User: What surface does this minibinder cover on its target, a bacterial pyrroline-5-carboxylate reductase catalytic N-terminal domain-containing protein?

Target: MTSISIIGRGKMGSAIANIAELAETHVQIVNRSATPSKDHPNATYSVLGDDLTGELVVFAIPYGAYSSVLEHYRNRLGGKVVIDISNPIDFTTYEQPQALLGSSTALELAKQLPADVGVLKAFNVNLADTLITRTNGTTATTVLFAGDHAEGKIALAGLLQAAGLRAIDAGPLQRSRQLEAIGFLQMVLASSGKTHFESGFTLLP

Starting binder: GLSEEEILARVKKLYREGDPDFVASVLVYAAGAAGLKADADDLDDALEDFESYPPETRKAILDYLSAFLERYERRR

A model of the two together, with the target as the first chain:
Amino acid sequence: MTSISIIGRGKMGSAIANIAELAETHVQIVNRSATPSKDHPNATYSVLGDDLTGELVVFAIPYGAYSSVLEHYRNRLGGKVVIDISNPIDFTTYEQPQALLGSSTALELAKQLPADVGVLKAFNVNLADTLITRTNGTTATTVLFAGDHAEGKIALAGLLQAAGLRAIDAGPLQRSRQLEAIGFLQMVLASSGKTHFESGFTLLP
Amino acid sequence: GLSEEEILARVKKLYREGDPDFVASVLVYAAGAAGLKADADDLDDALEDFESYPPETRKAILDYLSAFLERYERRR
Repeated sequence: MTSISIIGRGKMGSAIANIAELAETHVQIVNRSATPSKDHPNATYSVLGDDLTGELVVFAIPYGAYSSVLEHYRNRLGGKVVIDISNPIDFTTYEQPQALLGSSTALELAKQLPADVGVLKAFNVNLADTLITRTNGTTATTVLFAGDHAEGKIALAGLLQAAGLRAIDAGPLQRSRQLEAIGFLQMVLASSGKTHFESGFTLLP
Repeated sequence: GLSEEEILARVKKLYREGDPDFVASVLVYAAGAAGLKADADDLDDALEDFESYPPETRKAILDYLSAFLERYERRR
């Protein structure tokens, strides 16, 4: 049985929690407060620093907040699979942060974690509204993911498919560089007004 | 430029009317520009953190937000 812990309760975190609930996967929501939300009444609510119960752990927070989360959990993630959903952008220059040139947030995260912790890149090309509706235009929403942890990729794909989304393995964790390039361009287009935050790139059948 | 009150009012407006996750990302990166580790993922937490900072730290955050608002408004 797959279980999931979601760190963060913003729009993306809530959309992913809903997907997990549709897949009949138990959800733990982790935030500064354990106050339950009526949006996810059957979820377990925990404060940052409490034990993580999920086999999958989603960092549904901005990349800039990862260091705070890792202060609590860096050595408490053994045997789990962490899912990086981030798209880091310096919003005053619209450039990738200097420390990520030639790399990715997922690759840098993997370097900071013990070897027995899996890392996947996923959801970073999906805008939250397309995850909430599970449709993009007239097609099912596609989640692209990448990683080196085979069982984690199988678990994530199963969860997505049970929730009615398309799941496509984009390859090894190195492919997170390409996924982040797609996510970066999508965010720049939306923030510059050339597209909207309610729709994004998709694969047509 | 914009006063602190004007910057915060525009950020609050974007949060209400725009994409909250987008604005939360901007706020976390603004804190990072001031050398801070932020873990806020909504506006209320971000404002609570901001109100707790010393004046020089608050200014660094406001400078980042001002630059963001200038660029964001130019693109519309």

Reply: It covers the target's loops around Pro62 and Phe91, with Lys11, Arg32 and Phe197 nearby. Every structure and binding effect described here is predicted, not measured.

User: In the binder, what about tyrosine in place of Phe22 and glutamine in place of Tyr29?

Reply: Both original rings touch target Phe91, and Phe22 also meets target Met187, Ser191 and Phe197. The variant is a large predicted gain and becomes the parent sequence, the basis for further substitutions. Tyr22 adds a hydrogen bond to target Tyr94, while Gln29 bonds to the target backbone at Ile89 and Phe91. Either could contribute.

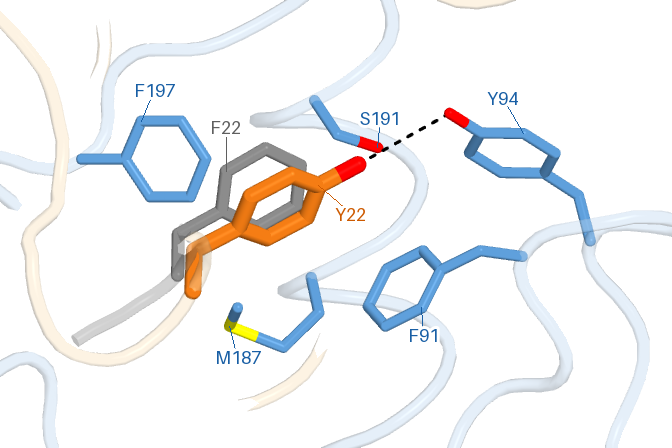
Tyrosine (orange) in place of Phe22 (gray), with target residues including Phe91 and Tyr94 in blue. In every panel, a dashed line is a polar contact in that particular model; the text goes by what most predictions agree on, which may be fewer bonds.

User: Tyrosine in place of Asp21 and phenylalanine in place of Tyr22?

Reply: Asp21 hydrogen-bonds to the backbone of target Lys11 and Met12, and Tyr22 to target Tyr94. This variant is less likely to bind, by the model. Those bonds vanish, and Tyr21's packing against target Met12 and Pro62 apparently cannot compensate.

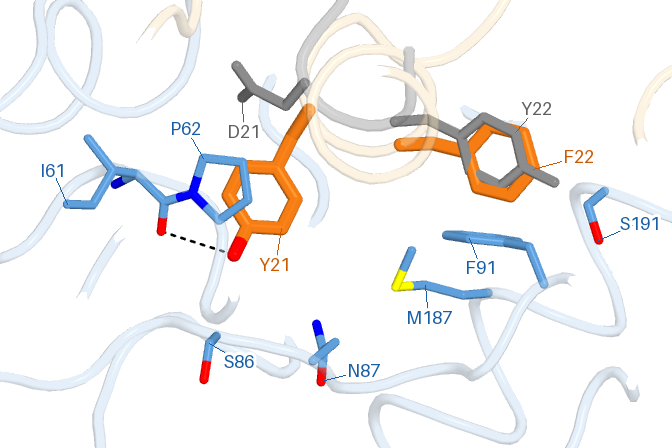
Tyrosine in place of Asp21 and phenylalanine in place of Tyr22, near target Pro62 and Phe91.

User: Methionine in place of Val28 and valine in place of Tyr72?

Reply: Val28 rests on target Pro62 and Gly64, Tyr72 on target Ser191. The predicted loss is large. No reliable complex emerges, so contacts cannot explain it.

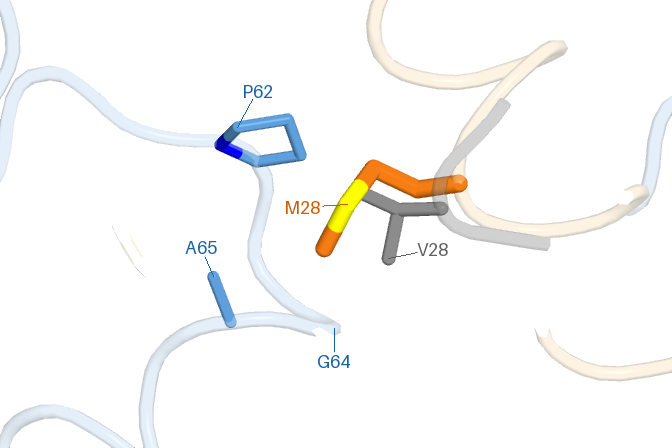
Methionine in place of Val28, near target Pro62 and Gly64.

User: How about asparagine in place of Gly32 and proline in place of Asp39?

Reply: Gly32 has no steady partner, and Asp39 only grazes the target. This is expected to be a stronger binder and becomes the parent sequence. Asn32 hydrogen-bonds to the backbone of target Gly64, and Pro39 may stiffen its loop, perhaps offsetting polar contacts lost by binder Lys37 and Asp41.

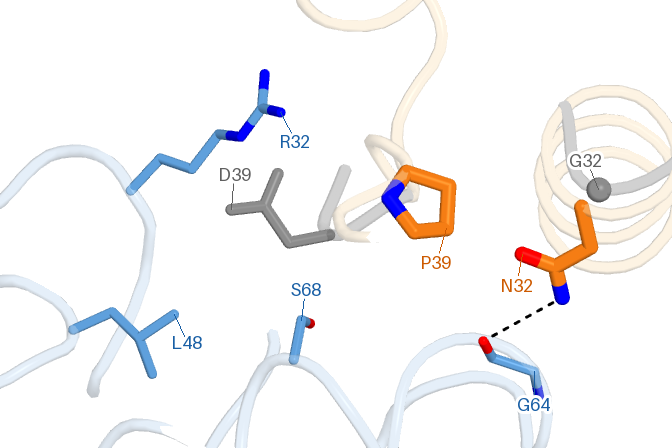
Asparagine in place of Gly32 and proline in place of Asp39, near target Gly64 and Ser68.

User: Leucine in place of Asp19 and threonine in place of Val28?

Reply: Asp19 touches target Phe197, while Val28 now covers target Pro62, Gly64 and Ala65. The model makes binding much less likely. Both replacements keep those contacts, but binder Asp21 loses its backbone bonds, a plausible cause.

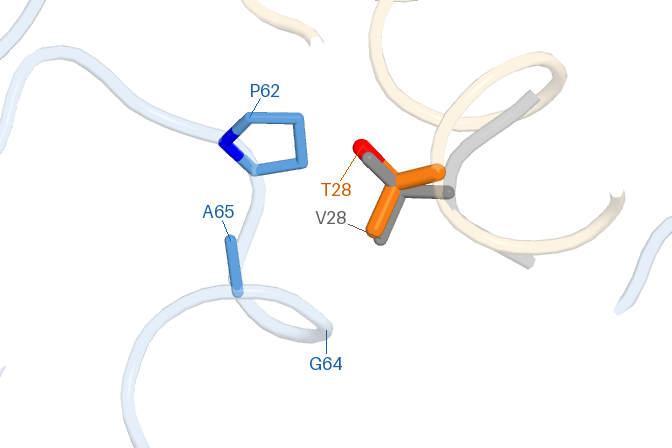
Threonine in place of Val28, beside target Pro62 and Ala65.

User: Methionine in place of Asp19 and tryptophan in place of Ala24?

Reply: Asp19 lies against target Phe197, and Ala24 skims target Pro62. Predicted binding is about unchanged, so the parent sequence stays. Met19 keeps its partner and Trp24 reaches target Gly10, Ile61 and Pro62, so extra contact need not help.

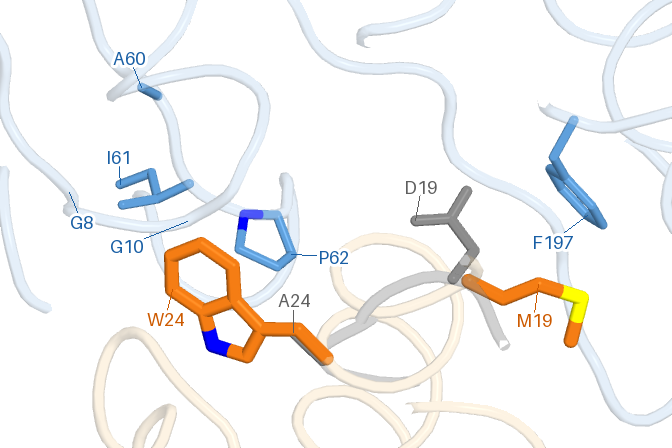
Methionine in place of Asp19 and tryptophan in place of Ala24, near target Phe197 and Pro62.

User: Glutamate in place of Ser25 and tyrosine in place of Gln29?

Reply: Both current residues touch target Phe91, with Gln29 bonding to that loop's backbone. A large predicted loss follows. Glu25 gains a backbone bond to target Tyr63, but Tyr29 only packs. Losing the amide or burying a charge may be responsible.

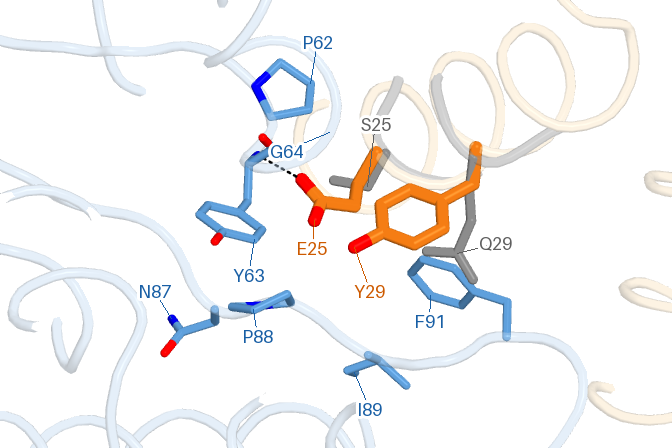
Glutamate in place of Ser25 and tyrosine in place of Gln29, near target Tyr63 and Phe91.

User: What of leucine in place of Lys37 and glutamine in place of Tyr64?

Reply: Lys37 brushes target Ser67 and Ser68, and Tyr64 leans on target Thr92. This is expected to be a much weaker binder. Its placement is uncertain, leaving the cause open.

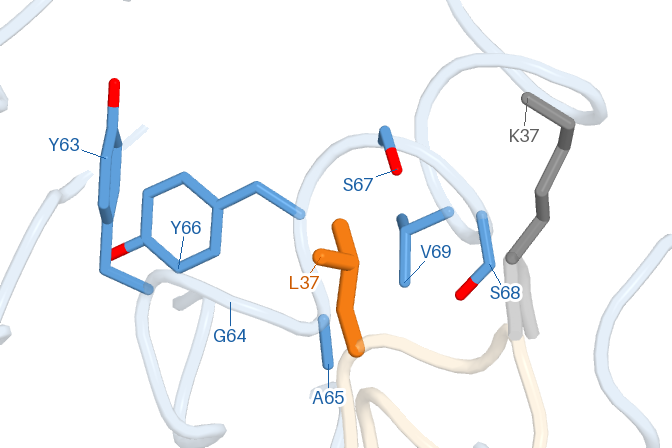
Leucine in place of Lys37, overlaid on the parent's pose near target Ser67 and Ser68.

User: Glutamate in place of Asp21 and threonine in place of Gln29?

Reply: Asp21 and Gln29 both hydrogen-bond to the target's backbone. The variant is far less likely to bind, by the model. Neither replacement keeps those bonds, suggesting that side-chain length matters as well as polarity.

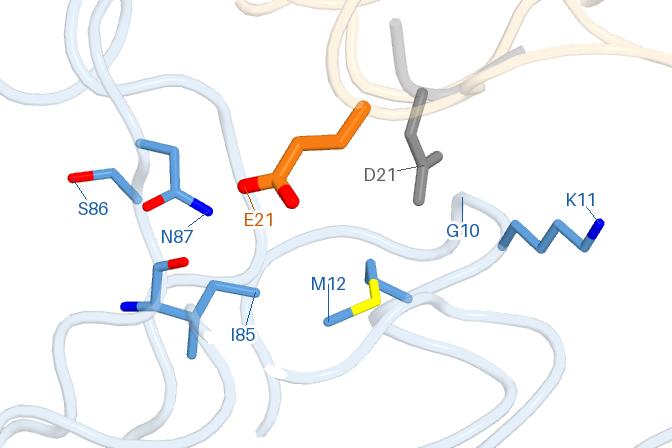
Glutamate in place of Asp21, near target Lys11 and Met12.

User: Isoleucine in place of Val26 and leucine in place of Arg76?

Reply: Val26 contacts target Phe91, and Arg76 bonds to the backbone of target Ser191. The result is a large predicted loss. Leu76 drops that bond, while Ile26 keeps its contact but might crowd it; the contacts do not settle the cause.

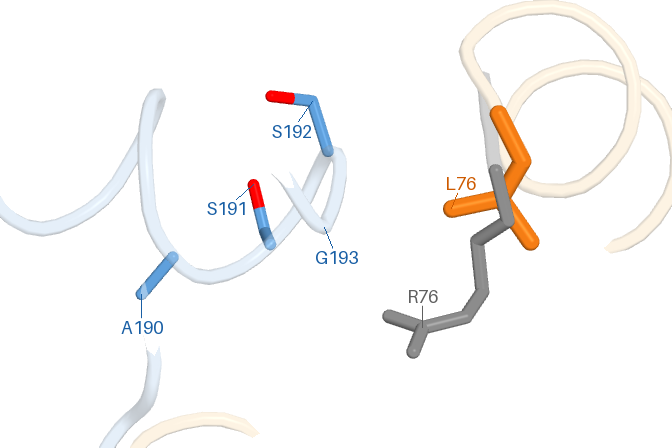
Leucine in place of Arg76, near target Ser191 and Ser192.

User: And proline in place of Asp49?

Reply: Asp49 forms a salt bridge with target Arg32. A weaker binder is expected. The bridge disappears, and proline, lacking a backbone amide hydrogen, may also disturb the binder's third helix.

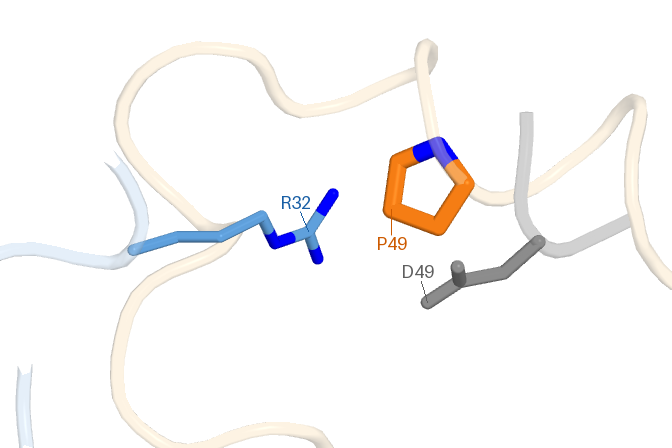
Proline in place of Asp49, near target Arg32.

User: Alanine in place of Val28 and tyrosine in place of Phe68?

Reply: Val28 spans target Pro62, Gly64 and Ala65, and Phe68 meets target Phe91. This is a predicted loss. Tyr68 additionally reaches target Tyr94, but Ala28 retains only target Pro62. Thinner packing or the added hydroxyl could be costly.

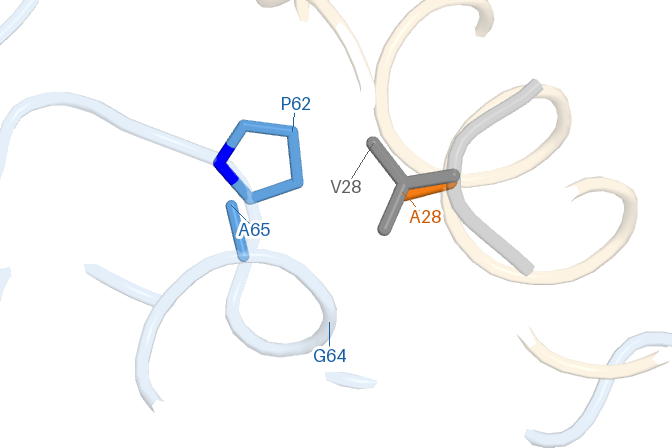
Alanine in place of Val28, near target Pro62 and Ala65.

User: Proline in place of Tyr22 and asparagine in place of Asp45?

Reply: Tyr22 sits among target Phe91, Tyr94 and Phe197, while Asp45 touches target Arg32. By the model, binding is much less likely. There is no dependable structure to interpret, though removing the ring is a reasonable suspect.

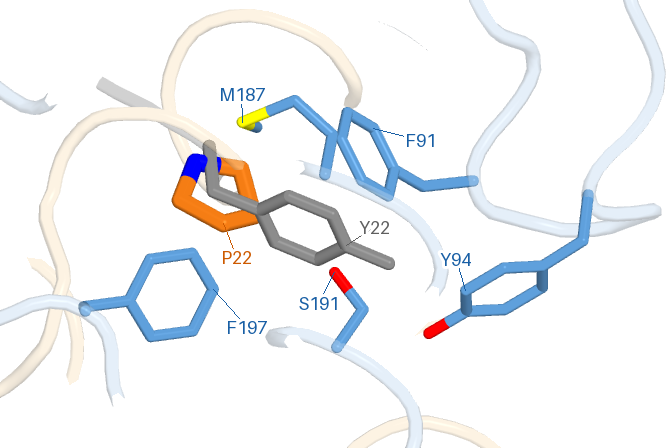
Proline in place of Tyr22, near target Phe91 and Phe197.

User: Threonine in place of both Tyr72 and Arg76?

Reply: Tyr72 now makes only glancing contact, and Arg76 bonds to target Ser191. Predicted binding holds about level, and the parent sequence remains. Thr72 hydrogen-bonds to target Tyr94 and Thr76 meets target Ser192, possibly balancing the lost bond.

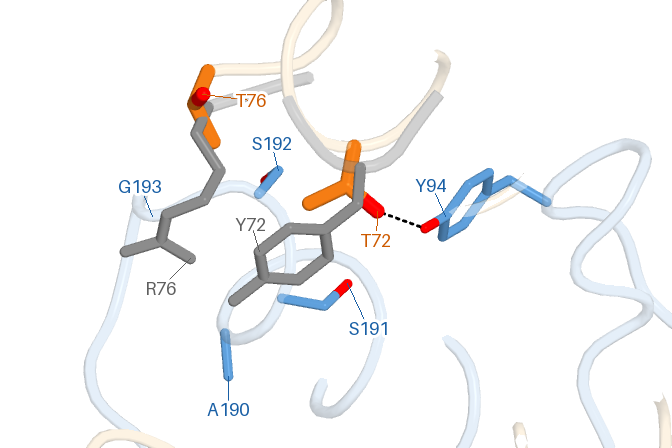
Threonine in place of Tyr72 and Arg76, near target Tyr94 and Ser192.

User: Alanine in place of both Tyr22 and Val28?

Reply: They cover the target's Phe91 and Pro62 patches, respectively. A far weaker binder is expected. The alanines keep only those central partners, and binder Asp21 loses its backbone bonds, suggesting that methyl groups seat this helix poorly.

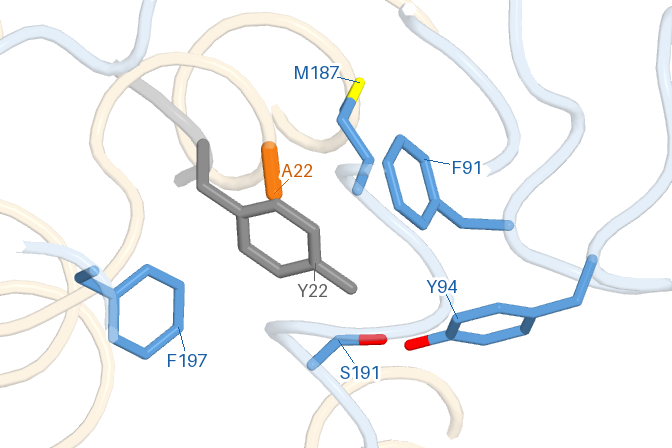
Alanine in place of Tyr22, near target Phe91 and Phe197.

User: What about phenylalanine in place of Tyr64?

Reply: Tyr64 rests against target Thr92. The substitution is a predicted gain and joins the parent sequence. Phe64 also reaches target Phe91, and binder Lys37 regains a salt bridge with target Glu71. Without its hydroxyl, the ring probably fits this nonpolar surface better.

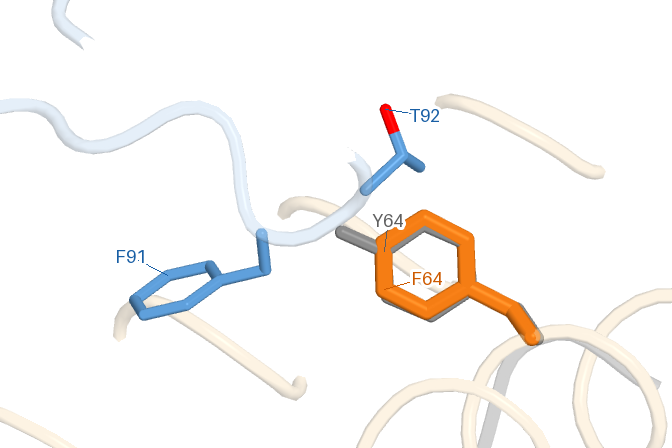
Phenylalanine in place of Tyr64, beside target Phe91 and Thr92.

User: Phenylalanine in place of Tyr22 and valine in place of Asp41?

Reply: In this parent, Tyr22 fills its usual site without bonding to target Tyr94, and Asp41 touches target Pro62. The variant is more likely to bind, by the model, and becomes the parent sequence. Phe22 keeps the same neighbors, while Val41 adds target Ile61. Valine plausibly suits that nonpolar patch, though neither substitution is tested alone.

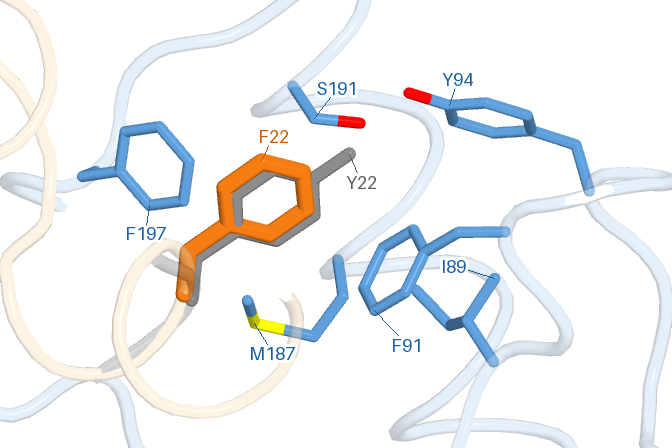
Phenylalanine in place of Tyr22, among target Phe91, Met187 and Phe197.

User: Tyrosine in place of both Phe64 and Phe68?

Reply: Both rings press on target Phe91, and Phe64 also on target Thr92. The outcome is a predicted loss. Tyr68 adds target Tyr94, but Tyr64 scarcely reaches its partners, again suggesting that a hydroxyl fits poorly there.

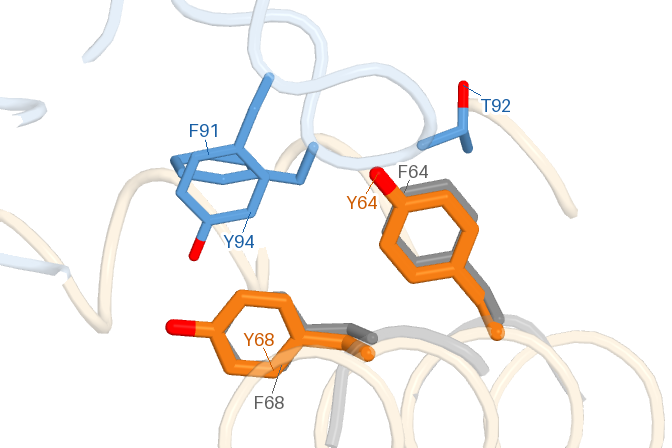
Tyrosine in place of Phe64 and Phe68, near target Phe91, Thr92 and Tyr94.

User: Which design comes out best, and what does this target want?

Reply: The best carries Gln29, Asn32, Pro39, Val41 and Phe64, with Phe22 restored, and is a large predicted gain over the start.

Final binder: GLSEEEILARVKKLYREGDPDFVASVLVQAANAAGLKAPAVDLDDALEDFESYPPETRKAILDFLSAFLERYERRR

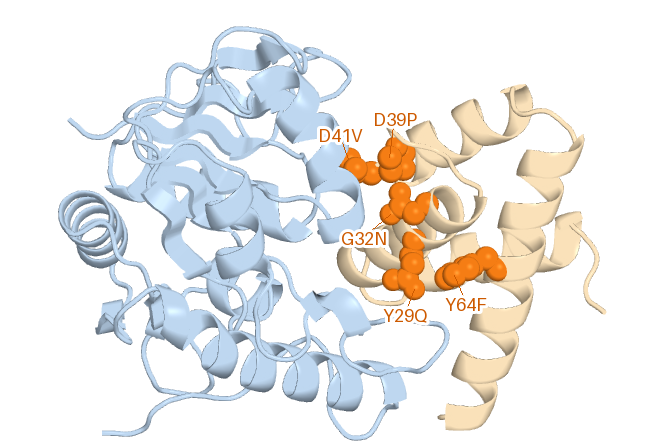
The final complex, with the target pale blue, the binder pale orange and side chains differing from the start as orange spheres.

The predictions favor nonpolar packing around target Phe91, from an aromatic ring at binder position 22, valine at 26 and phenylalanines at 64 and 68. Around target Pro62, they favor the binder's Val28 and Val41, with Asn32 and Pro39 nearby. The preferred polar anchors are binder Asp21 and Gln29 against the target's backbone, and Asp49 facing target Arg32.

They disfavor resizing those backbone anchors or Val28, removing the ring at 22, a hydroxyl at 64, and proline at helical positions 22 and 49. Most of these preferences rest on paired substitutions; only positions 49 and 64 are tested singly.